# Side-chain changes in a nanobody against chitobiose phosphorylase

The starting design is a 112-residue nanobody that sits against strands and neighbouring loops of chitobiose phosphorylase from Gammaproteobacteria, possibly a single domain of the enzyme. All structures and binding effects described here are computed, not measured.

Target sequence: MILGVRPEMDGLIVDPCIPRDWPEFKVRRKFRGATYHIQVRNPNGVSKGVLEMRLNGDVIEGNKLPVRTQGEHQVEVILG

Starting design: EVQLVESGGGLVQAGGSLRLSCVASGIDISDELMAWYRQPPGNERDWVATIVQKNTAYADSVKGRFTVSRDNAKNTLYLQMNSLEPEDTATYYCWDDEYDIWGQGTLVTVSS

The predicted pose of the binder on its target:
């Protein structure tokens, strides 16, 4: 899958696999009562590999979003 | 309720063309990440094509022959399939990422 979103018991994995020439895209993803607004940016022209992920402005270690049960959440993903 | 309904499948001879439709209800598809998948008889479901905003991507096996598009006014996703081969025989499914939902599928049979 292009966005590589995989639900887990304790979170939501985001692991995009895209054509190298895609510069960016935005999606909404609903998961367990919350909506995640995910922006993926590809400044380095790669097909895969999360360089940095932020949730509501805060850097997350790795590529697993914590579970949220309500609300709208902003996710930034930089490939590199 | 969000629903996806595929249509346009059928029997076609090798070298022919078909256009599949996926009509969405309960969701506006204009900004959605959507994809086509196919499941050949007795096999796993395989990715075919994805569209999000202006970006499209295709499996290597269909590049140059298949085109994914959408008509936002009709809330419909399309898959134009040209130069069909017997190995394209499969049930084709439409998928929406936001809600992680699938249609029921439409069968495409390509005869030699």
């Amino acid at each position: 899958m292009i966005l590589g979103v995989r639900p887990e018991m304790d979170g939501l994995i985001v692991d995009p696999c895209i054509p190298r020439d895609w510069p960016e895209f935005k999606v909404r993803r609903k998961f367990r009562g919350a909506t995640y607004h995910i922006q993926v940016r590809n400044p380095n022209g790669v097909s895969k590999g999360v360089l940095e992920m932020r949730l509501n402005g805060d850097v997350i270690e790795g590529n697993k979003l914590p579970v949220r049960t309500q609300g709208e959440h902003q996710v930034e993903v930089i490939l590199g | 309720e969000v629903q996806l309904v595929e249509s346009g499948g059928g029997l076609v001879q090798a070298g022919g063309s078909l256009r599949l439709s996926c009509v969405a209800s309960g969701i506006d598809i204009s900004d959605e990440l959507m994809a086509w998948y196919r499941q050949p008889p007795g096999n796993e479901r395989d990715w075919v094509a994805t569209i999000v905003q202006k970006n499209t991507a295709y499996a290597d096996s269909v590049k140059g022959r298949f085109t994914v598009s959408r008509d936002n006014a009709k809330n419909t996703l399309y898959l134009q399939m040209n130069s069909l081969e017997p190995e394209d025989t499969a049930t084709y499914y439409c998928w929406d990422d936001e809600y992680d939902i699938w249609g029921q599928g439409t069968l495409v049979t390509v005869s030699s």

Numbering is sequential along each chain. The binder's CDR2 loop lies against target Trp22, CDR1 reaches target Phe25, Val27 and Arg28, and an acidic CDR3 faces target Arg28, Arg29 and Lys30. Framework residues cover target Met1 and Ile2. Each trial starts from, and is compared with, the best design so far, and changes are kept only where stated.

## Trial 1: glutamate 98 to aspartate

Binder Glu98, in CDR3, forms salt bridges with target Arg28 and Lys30 and a backbone hydrogen bond with Lys30. With aspartate, predicted binding is weaker. The Arg28 bridge survives, but the Lys30 bridge and some neighbouring contacts disappear, probably because the shorter side chain cannot reach both charges.

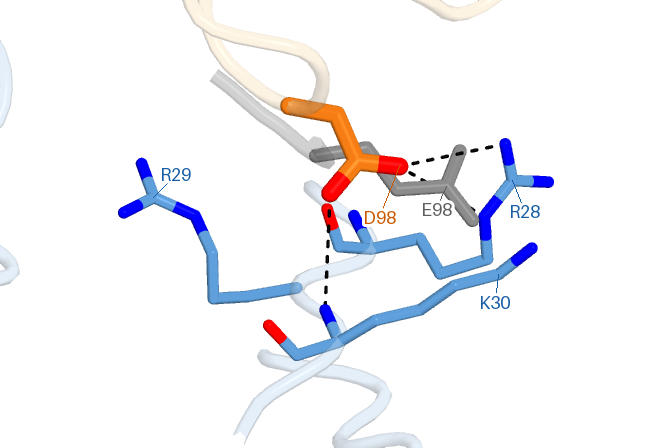
Glutamate 98 to aspartate, with the old side chain gray, the new one orange, and target Arg28, Arg29 and Lys30 blue. These views use one predicted model apiece and draw its polar contacts as dashes; the discussion ignores those that don't recur across predictions.

## Trial 2: asparagine 55 to serine

In CDR2, Asn55 rests on target Trp22 and hydrogen-bonds to the backbone of Glu24. Predicted affinity falls sharply with serine. The binder can no longer be placed reliably, so contacts offer no explanation, though serine may be too small for either role.

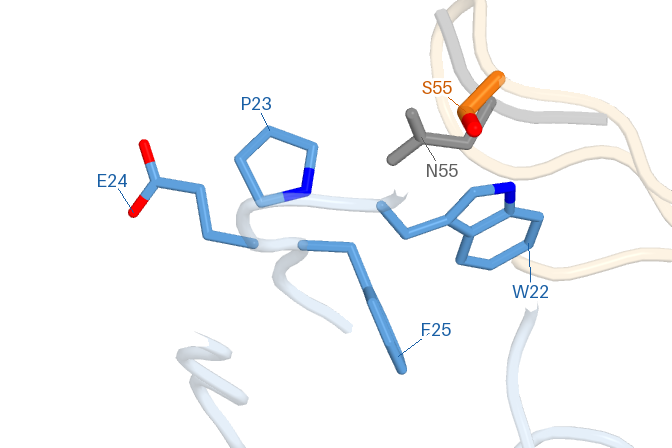
Asparagine 55 to serine, overlaid on the earlier pose near target Trp22 and Glu24.

## Trial 3: valine 52 to glutamate

Val52 of CDR2 sits against target Trp22 and Phe25. The predicted effect of glutamate is strongly negative. The binding position becomes uncertain, plausibly because burying a charge against aromatic rings is costly.

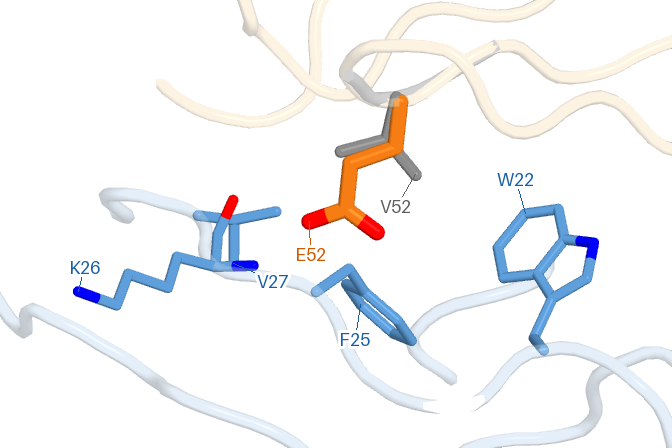
Valine 52 to glutamate, overlaid on the earlier pose near target Trp22 and Phe25.

## Trial 4: leucine 33 to lysine

Leu33, in CDR1, touches target Phe25 and Val27. Lysine is expected to reduce affinity greatly. No dependable complex emerges, and the likely cause is a charged group on a nonpolar surface.

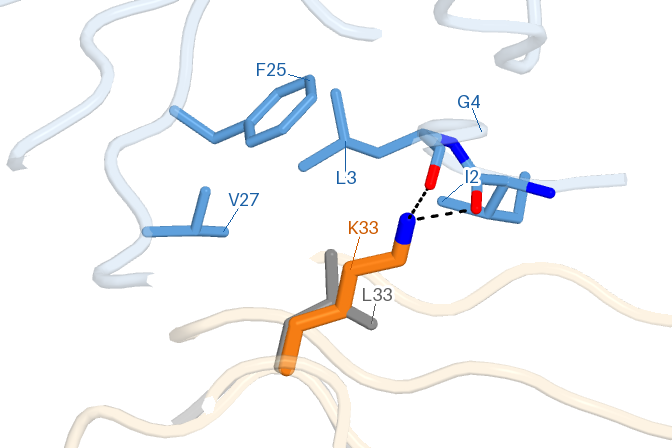
Leucine 33 to lysine, with target Leu3, Phe25 and Val27.

## Trial 5: glutamine 53 to glutamate

Gln53 of CDR2 hydrogen-bonds to the backbone of target Lys26. Predicted affinity rises with glutamate, and the change is carried forward. Glu53 keeps that bond and also lies against target Phe25. The added contact may help, as may a negative charge near the lysine, although no salt bridge appears.

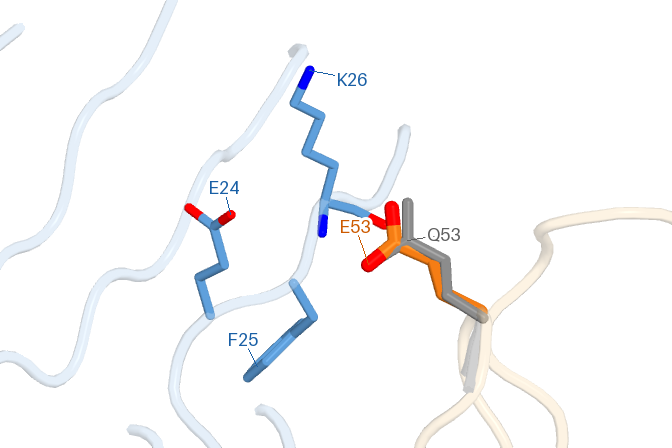
Glutamine 53 to glutamate, with target Glu24, Phe25 and Lys26.

## Trial 6: valine 52 to phenylalanine

An aromatic ring replaces binder Val52 beside target Trp22 and Phe25. Predicted binding is much weaker, and the binder's placement is unreliable. Together with the glutamate result, this suggests a site suited to something both nonpolar and compact.

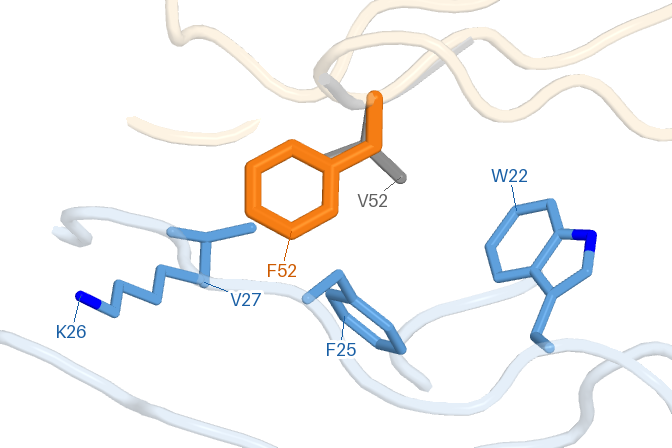
Valine 52 to phenylalanine, overlaid on the earlier pose near target Trp22 and Phe25.

## Trial 7: aspartate 28 to phenylalanine

Binder Asp28, in CDR1, only grazes target Arg28. Phenylalanine has a large negative predicted effect and leaves the complex poorly defined. So marginal a contact does not explain the loss; the bulky ring might disturb the loop.

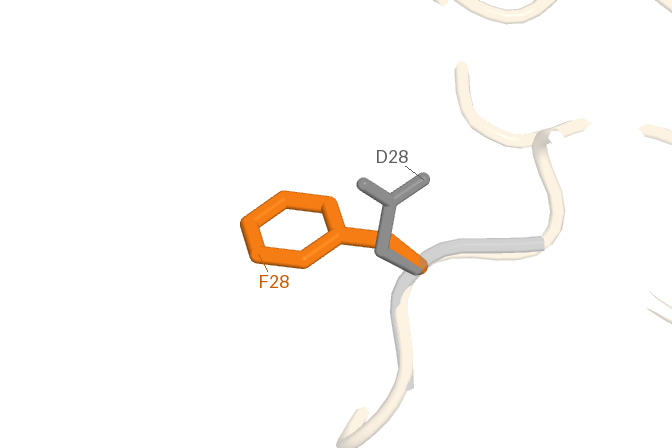
Aspartate 28 to phenylalanine, overlaid on the earlier pose, with no target residue close enough to draw.

## Trial 8: aspartate 28 to threonine

The same aspartate, at the fringe of target Arg28, becomes threonine. Predicted affinity is essentially unchanged. Thr28 makes no lasting target contact, which suggests that the charge is dispensable and a small polar residue suffices.

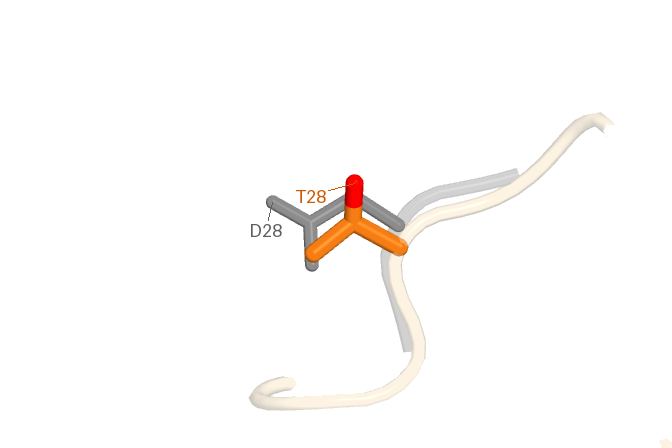
Aspartate 28 to threonine, with no target residue within drawing range.

## Trial 9: tyrosine 99 to glycine

Tyr99 of CDR3 leans on target Lys30. With glycine, predicted affinity falls steeply. That contact vanishes, binder Glu98 loses its salt bridge to Lys30, and binder Trp47 leaves target Ile2. The ring probably helps hold this region in position.

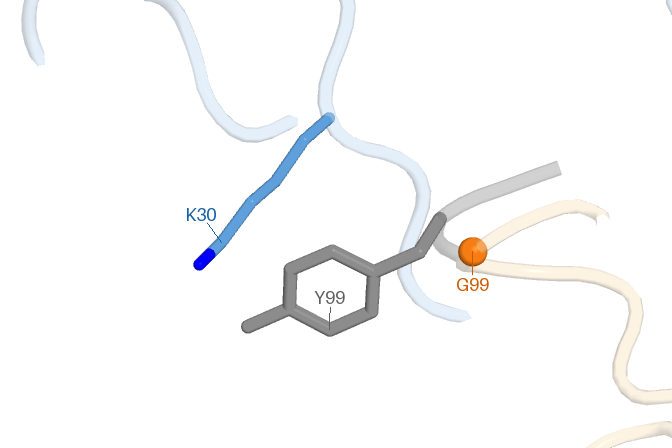
Tyrosine 99 to glycine, with target Lys30.

## Trial 10: aspartate 100 to tyrosine

In CDR3, Asp100 forms a salt bridge with target Arg29. Tyrosine makes predicted binding far weaker. Tyr100 lies against Arg29 and hydrogen-bonds to it and to the backbone of target Val5, while binder Leu33 gains target Ile2. These additions apparently cannot replace the charge pair.

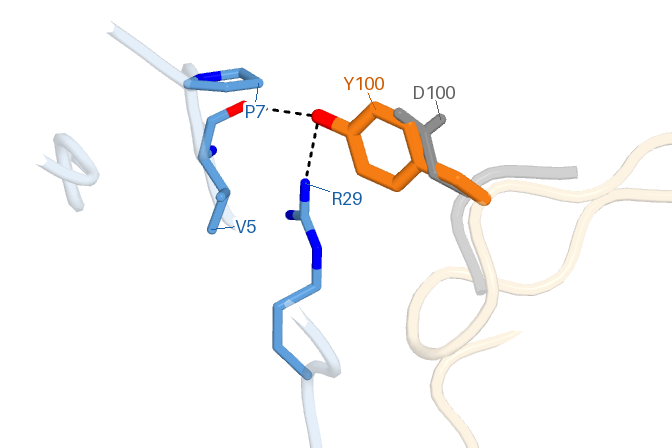
Aspartate 100 to tyrosine, with target Val5, Pro7 and Arg29.

## Trial 11: tyrosine 99 to alanine

Binder Tyr99, against target Lys30, is trimmed to alanine. The predicted effect is strongly negative. Ala99 has no steady target contact, binder Asp97 and Glu98 lose their backbone hydrogen bonds to the target, and binder Trp47 parts from target Ile2. The shared outcome with glycine points to the missing ring more than to backbone flexibility.

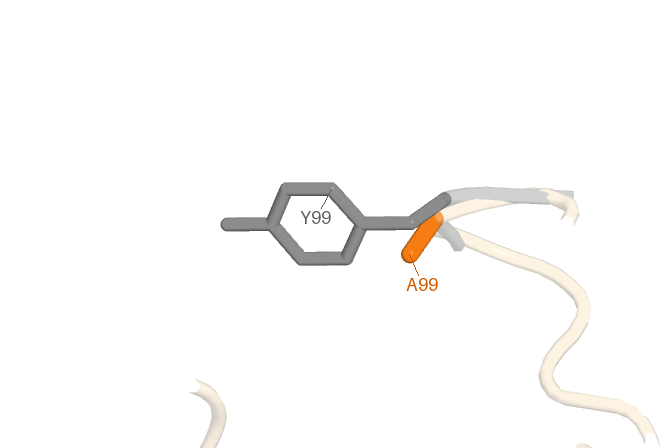
Tyrosine 99 to alanine, with the old binder overlaid on the new pose and no target residue near enough to draw.

## Trial 12: glutamate 32 to lysine

Glu32 of CDR1 forms a salt bridge with target Arg28, and lysine reverses its charge. Predicted binding stays about the same, even though Lys32 now sits near a like charge. The bridge seems to contribute little, perhaps because binder Glu98 also pairs with Arg28.

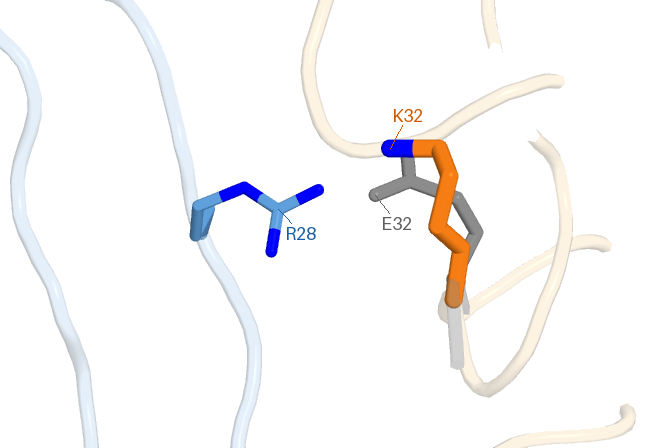
Glutamate 32 to lysine, with target Arg28.

## Trial 13: leucine 33 to lysine

This change recurs in the design carrying Glu53, where binder Leu33 touches target Leu3 and Val27. Predicted affinity falls heavily. The complex is again uncertain, consistent with a nonpolar patch that tolerates charge poorly.

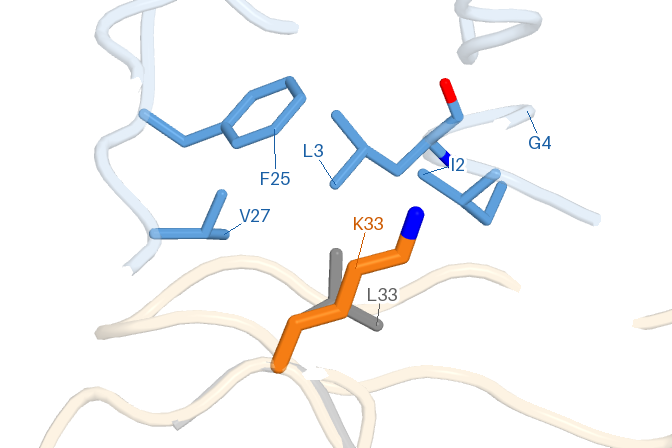
Leucine 33 to lysine, overlaid on the earlier pose near target Leu3 and Val27.

## Trial 14: glutamate 98 to glutamine

Binder Glu98, which bridges target Arg28 and Lys30, becomes a neutral residue of similar length. The change is expected to reduce affinity. Gln98 touches target Arg28, Arg29 and Lys30 but lacks the salt bridges and backbone hydrogen bond. Given the aspartate result, both charge and reach appear to matter.

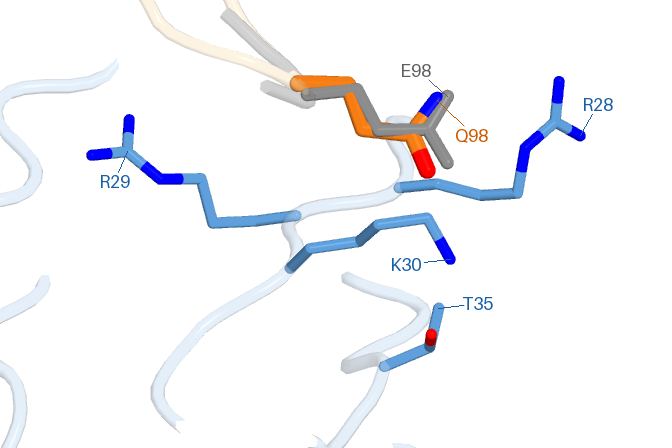
Glutamate 98 to glutamine, with target Arg28, Arg29 and Lys30.

## Trial 15: aspartate 97 to phenylalanine

Asp97 of CDR3 holds target Arg29 through a salt bridge and a backbone hydrogen bond. With phenylalanine, predicted binding is stronger, and the change is kept. Phe97 trades those bonds for contact with target Leu3, Val5, Val27, Arg28 and Arg29, while binder Trp47 gains target Met1. Covering this largely nonpolar patch probably outweighs the lost bridge, especially with binder Asp100 still paired to Arg29.

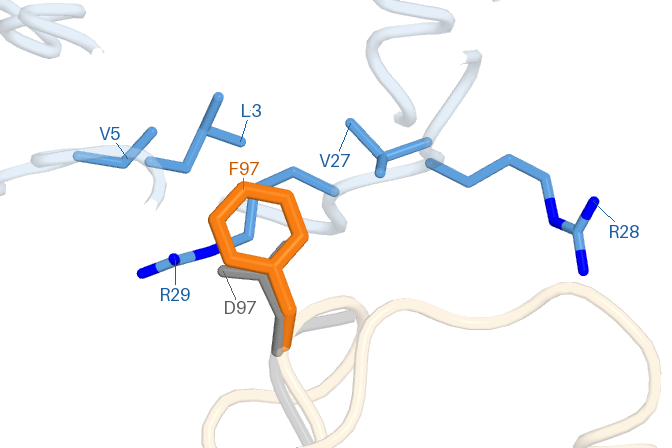
Aspartate 97 to phenylalanine, with target Leu3, Val5, Val27, Arg28 and Arg29.

## Trial 16: asparagine 55 to proline

In the best design so far, binder Asn55 rests on target Trp22. Proline is expected to reduce affinity substantially. Pro55 still touches Trp22, but binder Val52 and Glu53 lose target Phe25, and Glu53 loses its bond to target Lys26. Proline's constrained backbone likely distorts CDR2, and a new salt bridge from binder Asp31 to target Arg28 does not compensate.

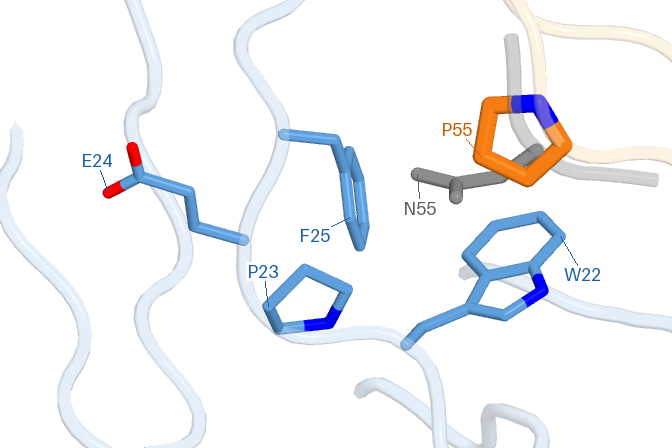
Asparagine 55 to proline, with target Trp22, Glu24 and Phe25.

## Trial 17: leucine 33 to phenylalanine

Binder Leu33, against target Leu3 and Val27, becomes larger while staying nonpolar. The predicted effect is negative. Phe33 keeps those partners and adds target Ile2, so the contacts leave the loss unexplained. The ring may fit less comfortably than leucine.

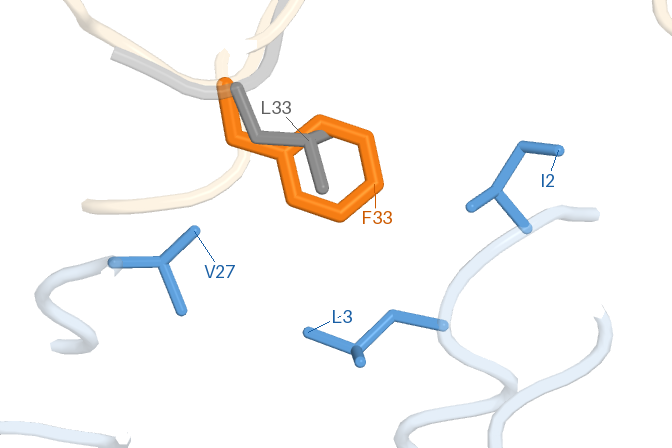
Leucine 33 to phenylalanine, with target Ile2, Leu3 and Val27.

## Trial 18: phenylalanine 97 to tyrosine

Binder Phe97, on the patch around target Leu3, Val5 and Val27, gains a hydroxyl. Predicted affinity falls. Tyr97 touches the same residues, and binder Ala57 additionally reaches target Ile2. No lost contact accounts for the result, but burying the hydroxyl may be unfavorable.

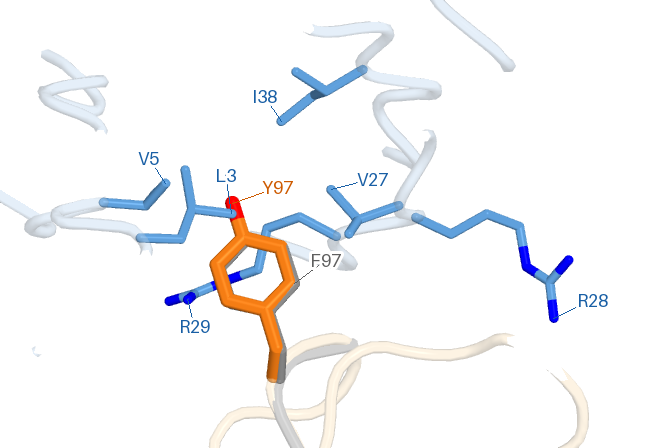
Phenylalanine 97 to tyrosine, with target Leu3, Val5, Val27 and Ile38.

## The resulting design

The best design overall comes from trial 15 and combines glutamine 53 to glutamate with aspartate 97 to phenylalanine. Its predicted binding is much stronger than the starting design's, and its interface is modelled with confidence.

Final design: EVQLVESGGGLVQAGGSLRLSCVASGIDISDELMAWYRQPPGNERDWVATIVEKNTAYADSVKGRFTVSRDNAKNTLYLQMNSLEPEDTATYYCWDFEYDIWGQGTLVTVSS

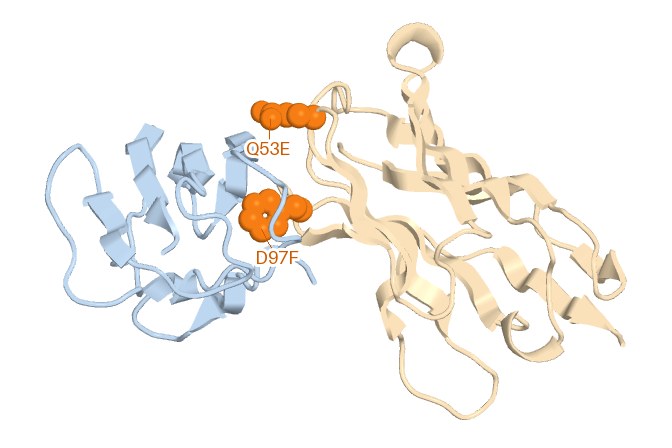
The final complex, with the target pale blue, the binder pale orange, and the changed side chains Glu53 and Phe97 as orange spheres.

## What this target wants from a binder

The predictions favor closely fitted nonpolar side chains: binder Phe97 over target Leu3, Val5 and Val27, binder Leu33 on the same patch, and a compact Val52 against target Trp22 and Phe25. Along the target's basic stretch, they favor a long acid at binder position 98, aspartate at 100 and the tyrosine ring at 99. In CDR2, they prefer glutamate at 53 and asparagine at 55.

Binder position 32 tolerates charge reversal, and position 28 accepts threonine. The predictions argue against charge or aromatic bulk at 33 and 52, phenylalanine at 28, serine or proline at 55, a ring hydroxyl at 97, shortening 98 or 99, and removing the negative charge at 98 or 100.